# Reshaping a nanobody's loops against a UrcA family protein

A phenylalanine on one of the target's helices meets several hydrophobic side chains from the starting nanobody's third binding loop, CDR3. It belongs to a mostly helical site on a UrcA family protein from Pseudoalteromonas.

Target sequence: MKKMIILIASVISIGYYLNAKASQSSFKKETEVKTFSDIYYKIETSSVSIDEIIIGATEFALTMCADRSYQEALGNTVQSCNHHFKMTKDRCASYLIKNSQRFYKDKTKVTLLTERFINCVS

Starting nanobody: EVQLVESGGGLVQAGGSLRLSCAASGFDSNINFSGWYRQAPGKQRVVVASINHRGSTVYPDSVKGRFTISRDNAKNTVYLQMNSLKPEDTAVYYCAKLSFDFGRPWHWGQGTQVTVSS

Predicted structure:
């Protein structure tokens, strides 16, 4: 009496895995936003997220904190500016996210949202 | 494409006055943080006046009460009124504008020389 062995289609599973890996790797060609200027360049060919706008606006705000002569004229230090930013950033980010879309392609709107965040944390 | 043009510098005797102007063009942003910085030979560039989007002004103690920043949004122009000038005010004065256009926040003019003779 011969028993039939059922072949498991593991080759199909390997094919799906390799295709998913290849597709996944091709999705990550976009510029990583680290600075405000990265937003400017990315938006020419793609959209930017509200989270990316906050990343760029954060870099800008900390650059303003690092201007020692300006902070001294305000009666601040670089450290007190950085501390105030740290204490306010989460509230300001949450407010911006609640009142915005997830993605933007319009430079004017990106500029306005950056301005709102900077004004909130200042 | 964007431009900041300073004017009004020159030679003045101690105790005199000068008014600097900074005309801005080519900017799309409505936010107008503007400032005046100065740099004396061999020294760091330092702020001498600033004005933010709400019209609030900042001055270091060295110029407070002598220097006044003002703005005309219709002309896209920022002014520095400098009174009771001292020889230590001798420097190149730079207009600075904050704009989020063109991927960089700070924009600078070419500078204008102010020389205060004793």
């Amino acid at each position: 009496m011969k028993k039939m062995i059922i072949l498991i289609a593991s080759v199909i599973s390997i094919g799906y895995y390799l295709n998913a890996k290849a597709s996944q790797s091709s999705f990550k060609k976009e510029t990583e936003v680290k600075t405000f200027s990265d937003i400017y360049y990315k938006i020419e060919t793609s959209s930017v997220s509200i989270d990316e706008i906050i990343i760029g606006a954060t870099e800008f705000a900390l650059t303003m904190c690092a201007d020692r002569s300006y902070q001294e004229a305000l009666g601040n230090t670089v450290q007190s500016c950085n501390h105030h930013f740290k204490m306010t950033k989460d509230r300001c980010a949450s407010y911006l996210i609640k009142n915005s879309q997830r993605f933007y392609k319009d430079k004017t709107k990106v500029t306005l949202l950056t301005e709102r965040f900077i004004n909130c944390v200042s | 494409e964007v431009q900041l043009v300073e004017s009004g510098g020159g030679l003045v005797q101690a105790g005199g006055s000068l008014r600097l102007s900074c005309a801005a063009s080519g900017f799309d942003s409505n936010i107008n943080f503007s400032g005046w910085y100065r740099q004396a030979p061999g020294k760091q560039r330092v702020v001498v006046a600033s004005i933010n989007h709400r019209g609030s002004t900042v001055y270091p103690d060295s110029v407070k009460g002598r220097f006044t920043i003002s703005r005309d949004n219709a002309k896209n122009t920022v002014y520095l009124q400098m009174n009771s000038l001292k020889p230590e005010d001798t420097a190149v004065y730079y207009c600075a504008k904050l704009s989020f256009d063109f991927g960089r926040p700070w924009h600078w003019g070419q500078g204008t020389q102010v020389t205060v003779s004793s």

All structures and binding effects described here are computed, not measured. Residues are numbered sequentially along each chain, without an antibody numbering scheme.

That phenylalanine is target F60, and its binder partners are L98, F100 and P105. Elsewhere, the binder's CDR1 reaches target Y70 and E115, its CDR2 meets A73, L74 and N119, and its framework hydrogen-bonds to D67 and S69. Each trial makes changes to the binder and is compared with the parent, the best design up to that point.

## Trial 1

S29Y+I31L+Y59I leaves predicted binding essentially unchanged. In CDR1, serine 29 only grazes target T111, whereas the larger tyrosine reaches T108 and L112 in a shifted pose. Leucine 31 rests against target E115 as isoleucine does, and position 59 stays at the fringe of target A73. The added contact brings no net advantage, so the starting design remains the parent.

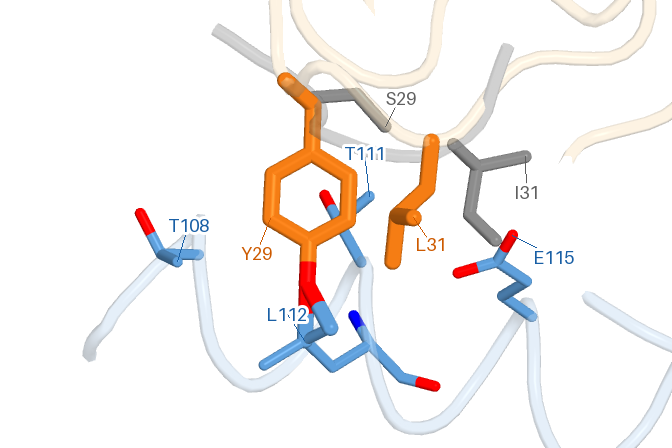
S29Y and I31L near target T108, T111, L112 and E115, with the old binder laid onto the new pose (old side chains gray, new ones orange, target residues blue). Throughout, dashed lines are the polar contacts of just the one model drawn; only those that persist from model to model count as bonds in the text.

## Trial 2

I31L+H53F+F102S gives a predicted loss. In the parent, I31 lies against target E115, H53 hydrogen-bonds to target N119, and F102 leans on target Y40. Phenylalanine cannot make that hydrogen bond, and serine offers no ring, but the variant cannot be placed reliably, so the cause stays open. The changes are dropped.

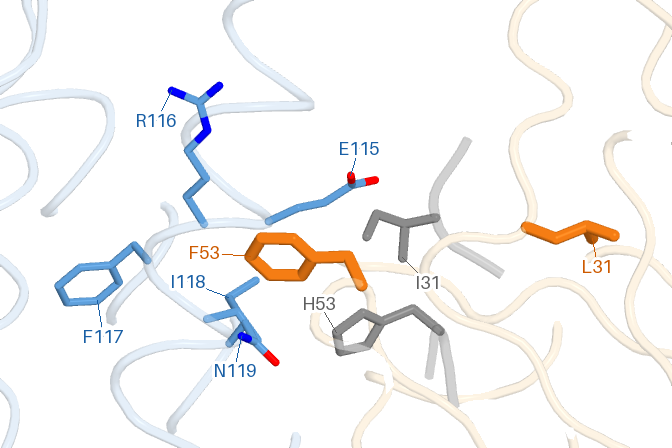
H53F and I31L beside the target stretch from E115 to N119.

## Trial 3

With F100W+F102W+G103L, the nanobody is less likely to bind, by the model. The parent's F100 sits among target F36, F60, T111 and T114, while its F102 and G103 lie near target Y40. All three changes add bulk to CDR3 and may crowd it, although there is no dependable pose in which to check. The parent stays.

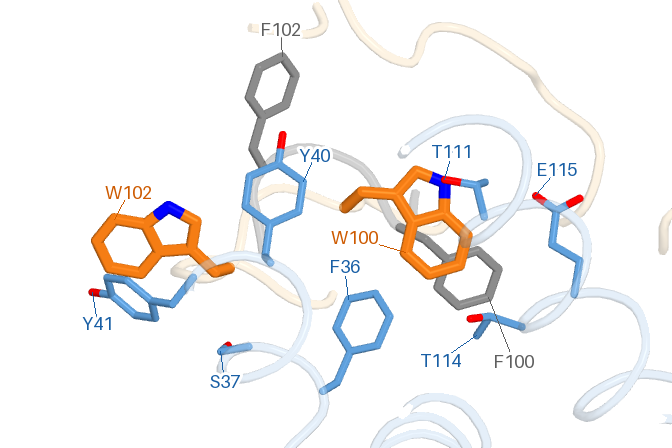
F100W and F102W with target residues including F36, Y40, T111 and T114.

## Trial 4

H53F+F100Y+R104S brings a large predicted gain. In CDR2, position 53 trades its hydrogen bond to target N119 for contact with E115 and I118, whose aliphatic carbons plausibly suit a nonpolar ring. Tyrosine 100 keeps an aromatic ring against target F36, F60 and T114. Position 104 has no lasting partner before or after, while binder D28 gains contact with target Y40.

No change is isolated here, and H53F also features in the loss of trial 2, so the credit belongs to the set. It becomes the parent.

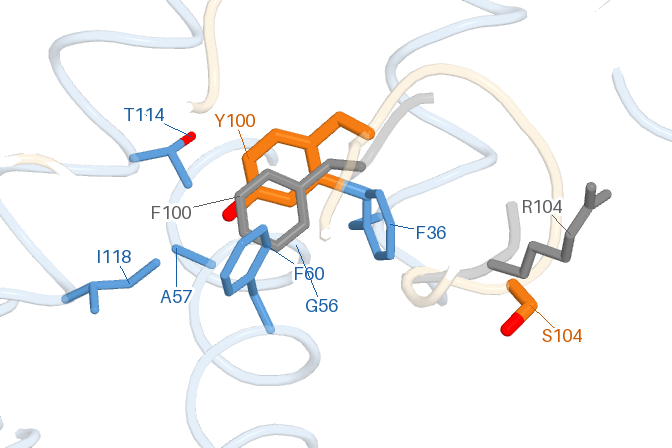
F100Y and R104S with target F36, F60, T114 and I118, the old binder superimposed on the new pose.

## Trial 5

The modelled interface deteriorates sharply with D28V+D101F+P105W. Valine 28 gives up the aspartate's salt bridge to target K107 and hydrogen bond to Y40, though it also removes a negative charge near target E44. Phenylalanine 101 finds no steady partner, and tryptophan 105 meets target F36 and F60 where proline meets F36 and T63. The pose shifts, and despite new CDR1 contacts, binder Y37 and V46 lose their hold on target D67 and S69. The lost anchors may outweigh the gains, and the parent is retained.

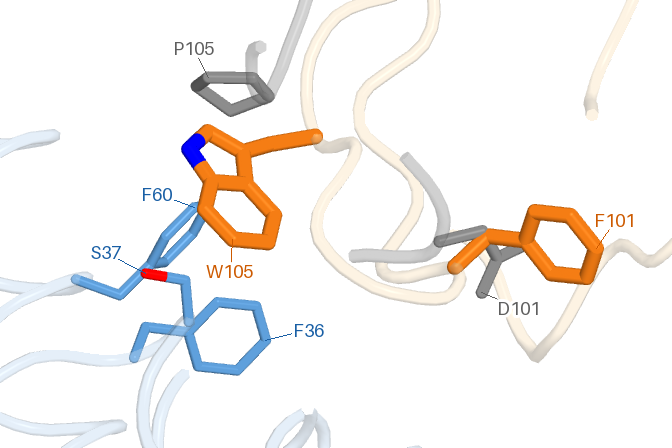
P105W and D101F with target F36, S37 and F60, the old binder laid onto the new pose.

## Trial 6

For Y100M+D101F+W106N, the predicted effect is strongly negative. The binder adopts a different pose: position 100 leaves target F36, F60 and T114 for C81, H84 and S122, and position 106 loses target T63. Phenylalanine 101, replacing a peripheral aspartate, nestles among target residues including M64, I118 and V121. Extensive contact at one side chain evidently need not compensate for losing the original arrangement. Nothing is carried forward.

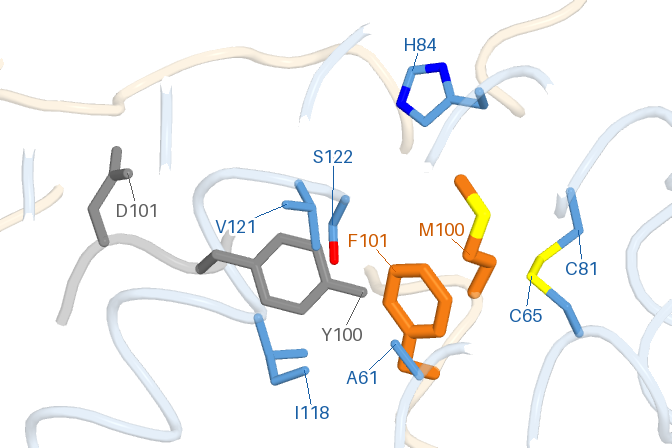
Y100M and D101F with target residues including C81, H84, I118 and S122, the old binder overlaid on the new pose.

## Trial 7

Y100F+D101E+P105G has a roughly neutral predicted effect. Phenylalanine 100 keeps the tyrosine's partners and adds target Y40, T111, E115 and I118, while glutamate 101 stays peripheral. Glycine 105 gives up the proline's contacts with target F36 and T63. Elsewhere, binder W106 gains target M64 and binder D28 loses target Y40. These effects may cancel, and the parent stands.

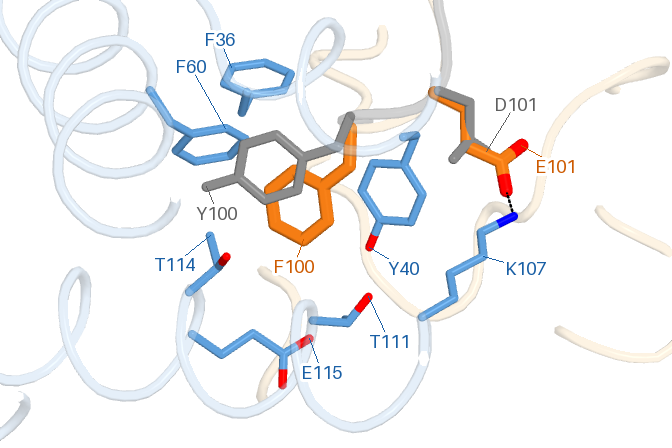
Y100F and D101E among target residues including F36, Y40, F60 and T114.

## Trial 8

Predicted binding is improved by D101E+F102T+G103S. Glutamate 101, one carbon longer than aspartate, settles against target Y40, which the aspartate only brushes. Positions 102 and 103 remain at the edge of the site, where small polar side chains may suit exposure to water. Binder N32 gains a backbone hydrogen bond to target E115 and binder P105 reaches target F60, although binder D28 and V58 lose target Y40 and Y70, respectively.

D101E is also part of the neutral trial 7, so the benefit may come from how the whole loop settles. All three changes enter the new parent.

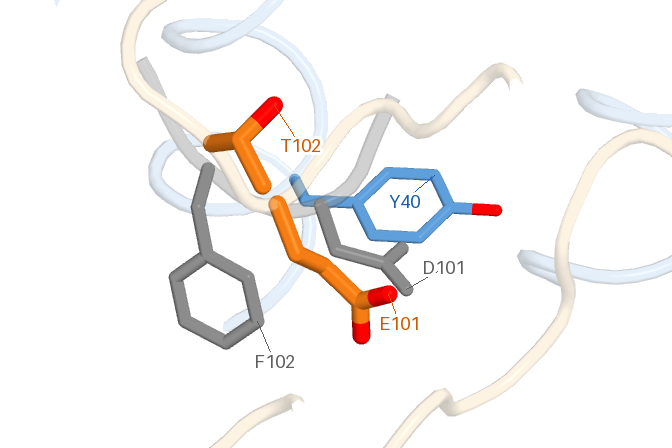
F102T and D101E beside target Y40.

## Trial 9

S29E+S103E+P105R produces a large predicted loss. The parent's S29 makes a backbone hydrogen bond to target Y40, touches K107 and hydrogen-bonds to T108. Glutamate keeps none of this, and finds no stable partner at position 103 either. Arginine 105 forms a salt bridge with target E59 but abandons the proline's contacts with F36, F60 and T63. The new charge pair appears a poor exchange for these close fits, and the set is discarded.

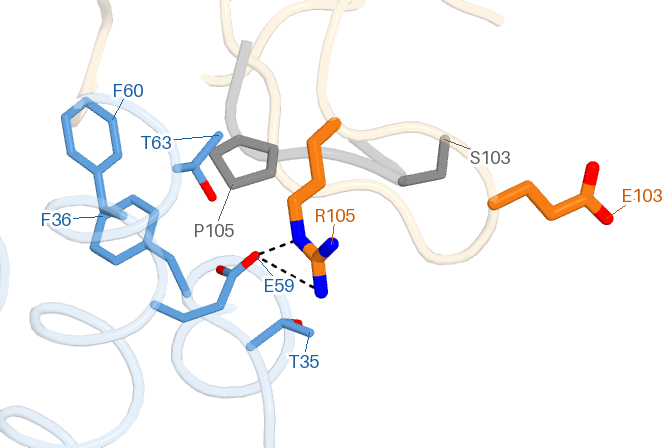
P105R and S103E with target T35, F36, E59, F60 and T63.

## Trial 10

I31N+N32R+Y100V makes the nanobody much less likely to bind, by the model. In the current parent, Y100 is surrounded by target F36, I39, Y40, F60, V110 and T114, and hydrogen-bonds to T114. The short valine reaches only F36 and Y40. Polar asparagine 31 loses the isoleucine's contact with target F60 and T114, and arginine 32 loses the backbone hydrogen bond to target E115. The hydrophobic center of the site is probably underfilled. The parent is kept.

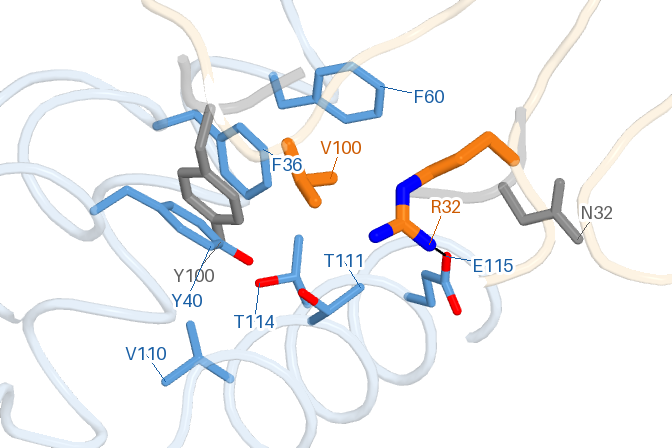
Y100V and N32R with target residues including F36, Y40, F60 and E115.

## Trial 11

Predicted binding is greatly reduced with F33L+F53M+Y59W. The parent's F33 lies against target M64 and Y70, and its F53 against target E115, I118 and N119, while its Y59 only skims target A73. Replacing two flat rings with aliphatic chains may loosen both patches, but the variant has no trustworthy pose to confirm this. It is set aside.

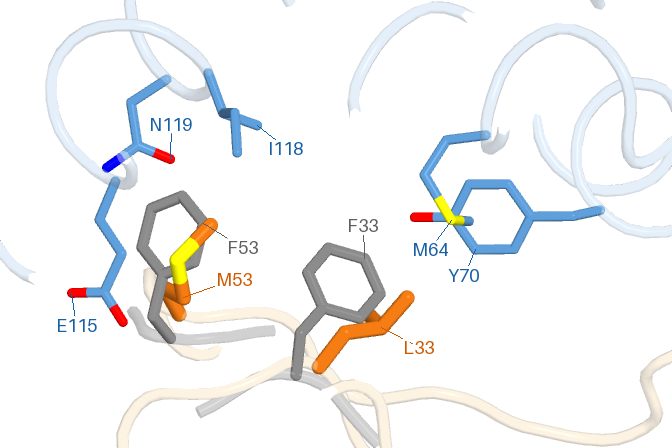
F53M and F33L with target M64, Y70, E115, I118 and N119.

## Trial 12

Under F33W+Y100F+P105G, the modelled interface deteriorates markedly. Tryptophan 33 adds target F60 to M64 and Y70, but the pose shifts. Phenylalanine 100 retains only target F36 and Y40, glycine 105 disengages, and binder I31 loses target F60 and T114. Since Y100F and P105G are tolerated in trial 7, the tryptophan may be displacing its neighbors from F60, though the different parent prevents a clean comparison. None of the changes is kept.

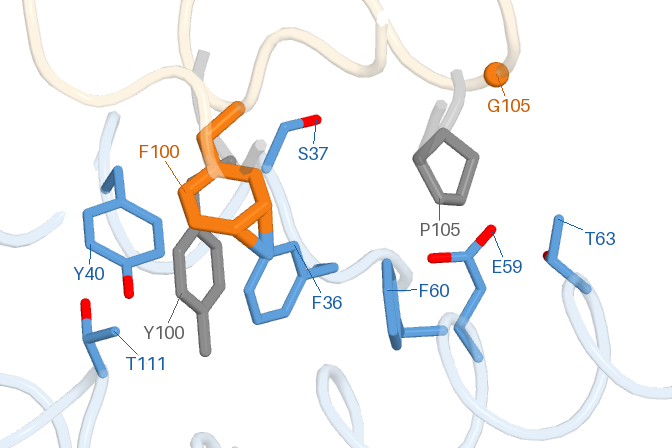
Y100F and P105G with target residues including F36, Y40, F60 and T63.

## Trial 13

The predicted effect of S99Y+S103V+P105W is negative. Positions 99 and 103 offer little contact before or after. Tryptophan 105 leaves target F36, keeps F60 and T63, and extends to M64, D67 and Y70, hydrogen-bonding to D67. In the shifted pose, however, binder I31 moves from target F60 and T114 to F36 and T111, and binder N32 loses its bond to target E115. Accommodating the large rings may cost CDR1 its seat. The parent carries on.

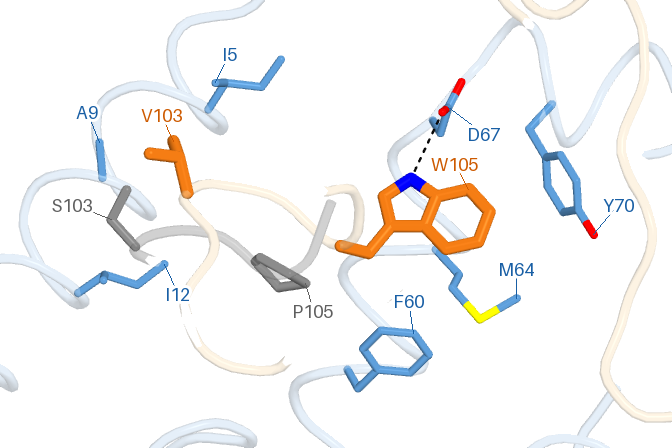
P105W and S103V with target residues including F60, M64, D67 and Y70, the old binder laid onto the new pose.

## Trial 14

S99M+Y100F+W106T leads to a large predicted loss. Phenylalanine lacks the hydroxyl with which binder Y100 can hydrogen-bond to target T114. The parent's S99 and W106 make only glancing contact, but they may help shape CDR3. With no reliable pose for the variant, the contacts cannot explain the size of the loss. The parent remains.

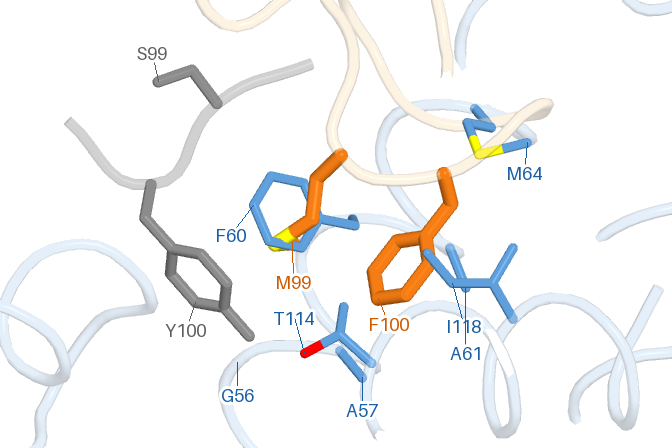
Y100F and S99M with target residues including F60, M64 and T114, the variant laid onto the earlier design's pose.

## Trial 15

With S29T+R54Y+S99Y, predicted binding is reduced. Threonine 29 keeps a hydroxyl yet loses the serine's hydrogen bonds to target Y40 and T108, perhaps because its extra methyl group fits poorly. Tyrosine 54 still touches target N119 but lacks the arginine's hydrogen bond, and tyrosine 99 merely grazes target F36. Although binder Y100 gains contacts, binder I31 and N32 again slip from their partners in the parent. These changes are dropped.

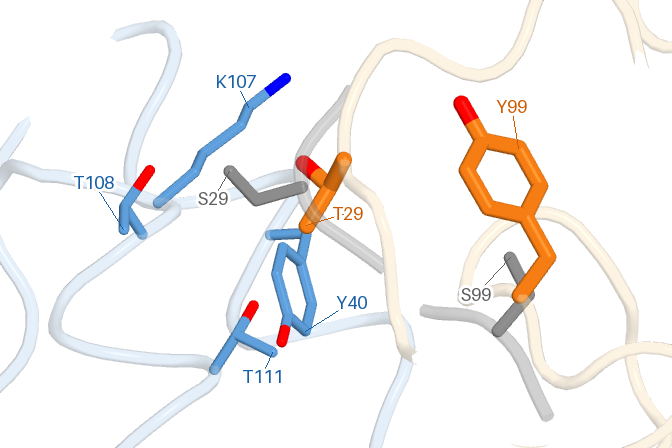
S29T and S99Y with target Y40, K107, T108 and T111.

## Trial 16

S29V+I31K+P105L has a strongly negative predicted effect. Valine 29 loses the serine's contacts, and lysine 31 leaves target F60 and T114 without forming a salt bridge to nearby E115. Binder D28 also loses its salt bridge to target K107. Leucine 105 swaps target F36 for M64, and binder W106 gains a hydrogen bond to target D67, but these apparently cannot offset a loosened CDR1. The parent is retained.

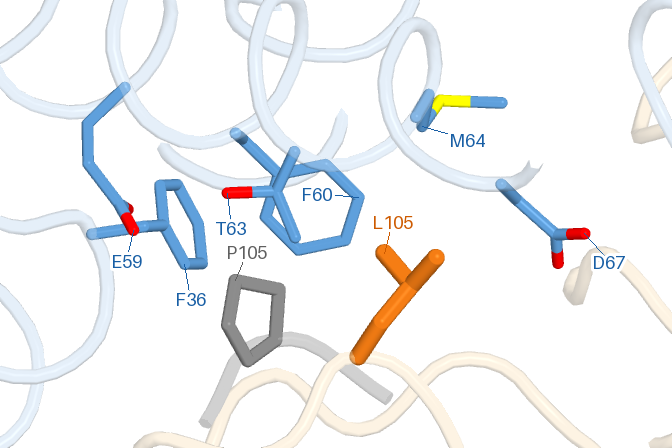
P105L with target F36, E59, F60, T63, M64 and D67.

## Trial 17

A nanobody carrying F33L+Y59N+S99D is far less likely to bind, by the model. Leucine 33 removes the ring that meets target M64 and Y70, and aspartate 99 puts a charge where serine skirts the nonpolar target F36 and F60. Position 59 has little contact to lose. Either of the first two effects could matter, but the variant's placement is too uncertain to tell. It is not carried forward.

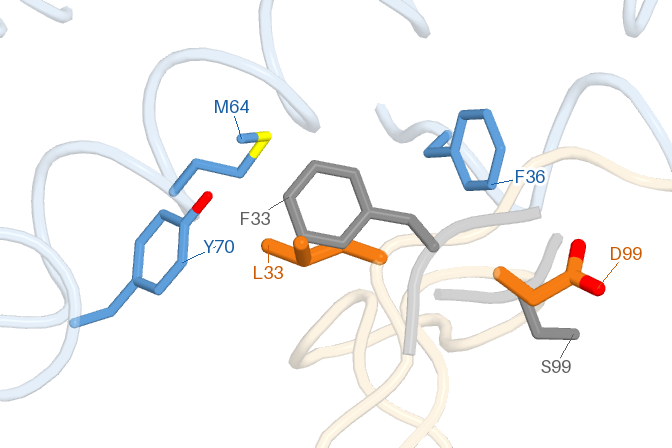
F33L and S99D with target F36, M64 and Y70.

## Trial 18

V58L+Y59K+S104Q results in a large predicted loss. The parent's V58 rests on target A73 and L74, while its Y59 and S104 hardly reach the target. Leucine may be too long for that spot, or Y59 may support the binder's own fold, but no credible pose emerges and the contacts leave the result unexplained. The parent stays.

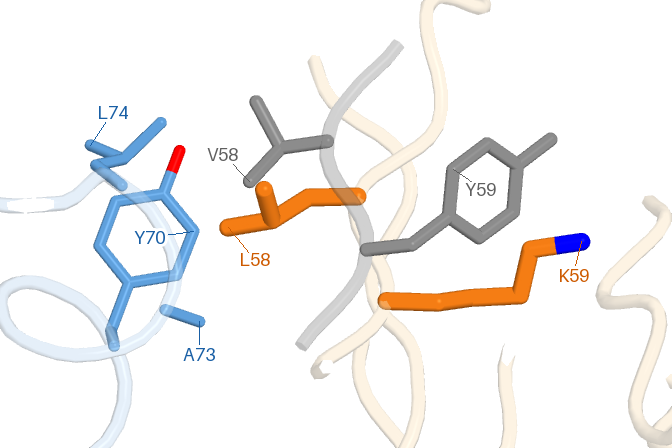
V58L and Y59K beside target Y70, A73 and L74.

## The final design

The best design is the one from trial 8. It carries H53F+F100Y+R104S together with D101E+F102T+G103S, and shows a large predicted gain over the start, with a confidently modelled interface.

Final nanobody: EVQLVESGGGLVQAGGSLRLSCAASGFDSNINFSGWYRQAPGKQRVVVASINFRGSTVYPDSVKGRFTISRDNAKNTVYLQMNSLKPEDTAVYYCAKLSYETSSPWHWGQGTQVTVSS

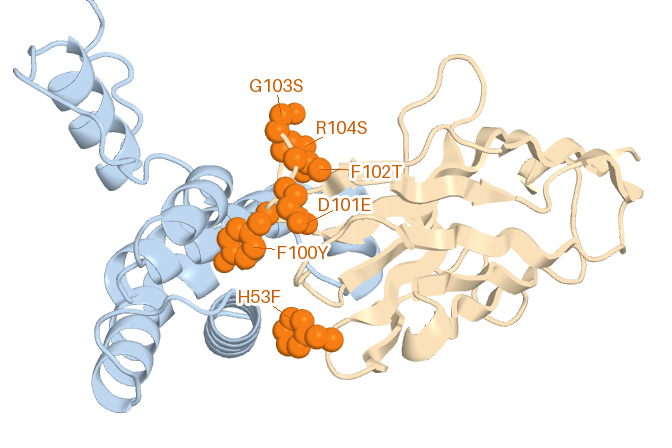
The whole final complex, with the target pale blue, the binder pale orange and side chains that differ from the start as orange spheres.

## What this target wants from a binder

The predictions favor well-fitted hydrophobic side chains around target F36 and F60. Binder Y100 fills this region and hydrogen-bonds to target T114, flanked by binder I31 and the compact P105. Phenylalanine at 100 and glycine at 105 are tolerated together in one background. Phenylalanines are favored at binder position 33, against target M64 and Y70, and at 53, against target E115, I118 and N119.

Around this center, the favored design pairs binder D28 with target K107, the small binder S29 with target Y40 and T108, binder N32 with target E115 through a backbone bond, and binder R54 with target N119. Binder E101 lies against target Y40, followed by small polar residues at 102 to 104. Binder Y37, V46, V47, S50, V58 and P60 cover the target stretch from D67 to L74.

Because the changes come in groups, the warnings apply to combinations. The predictions disfavor sets that add bulk at binder positions 99 or 105, put polar or charged residues at 31, replace F33, or remove the ring at 100. Above all, they favor keeping CDR1 and CDR3 seated together over winning a new contact at the expense of established ones.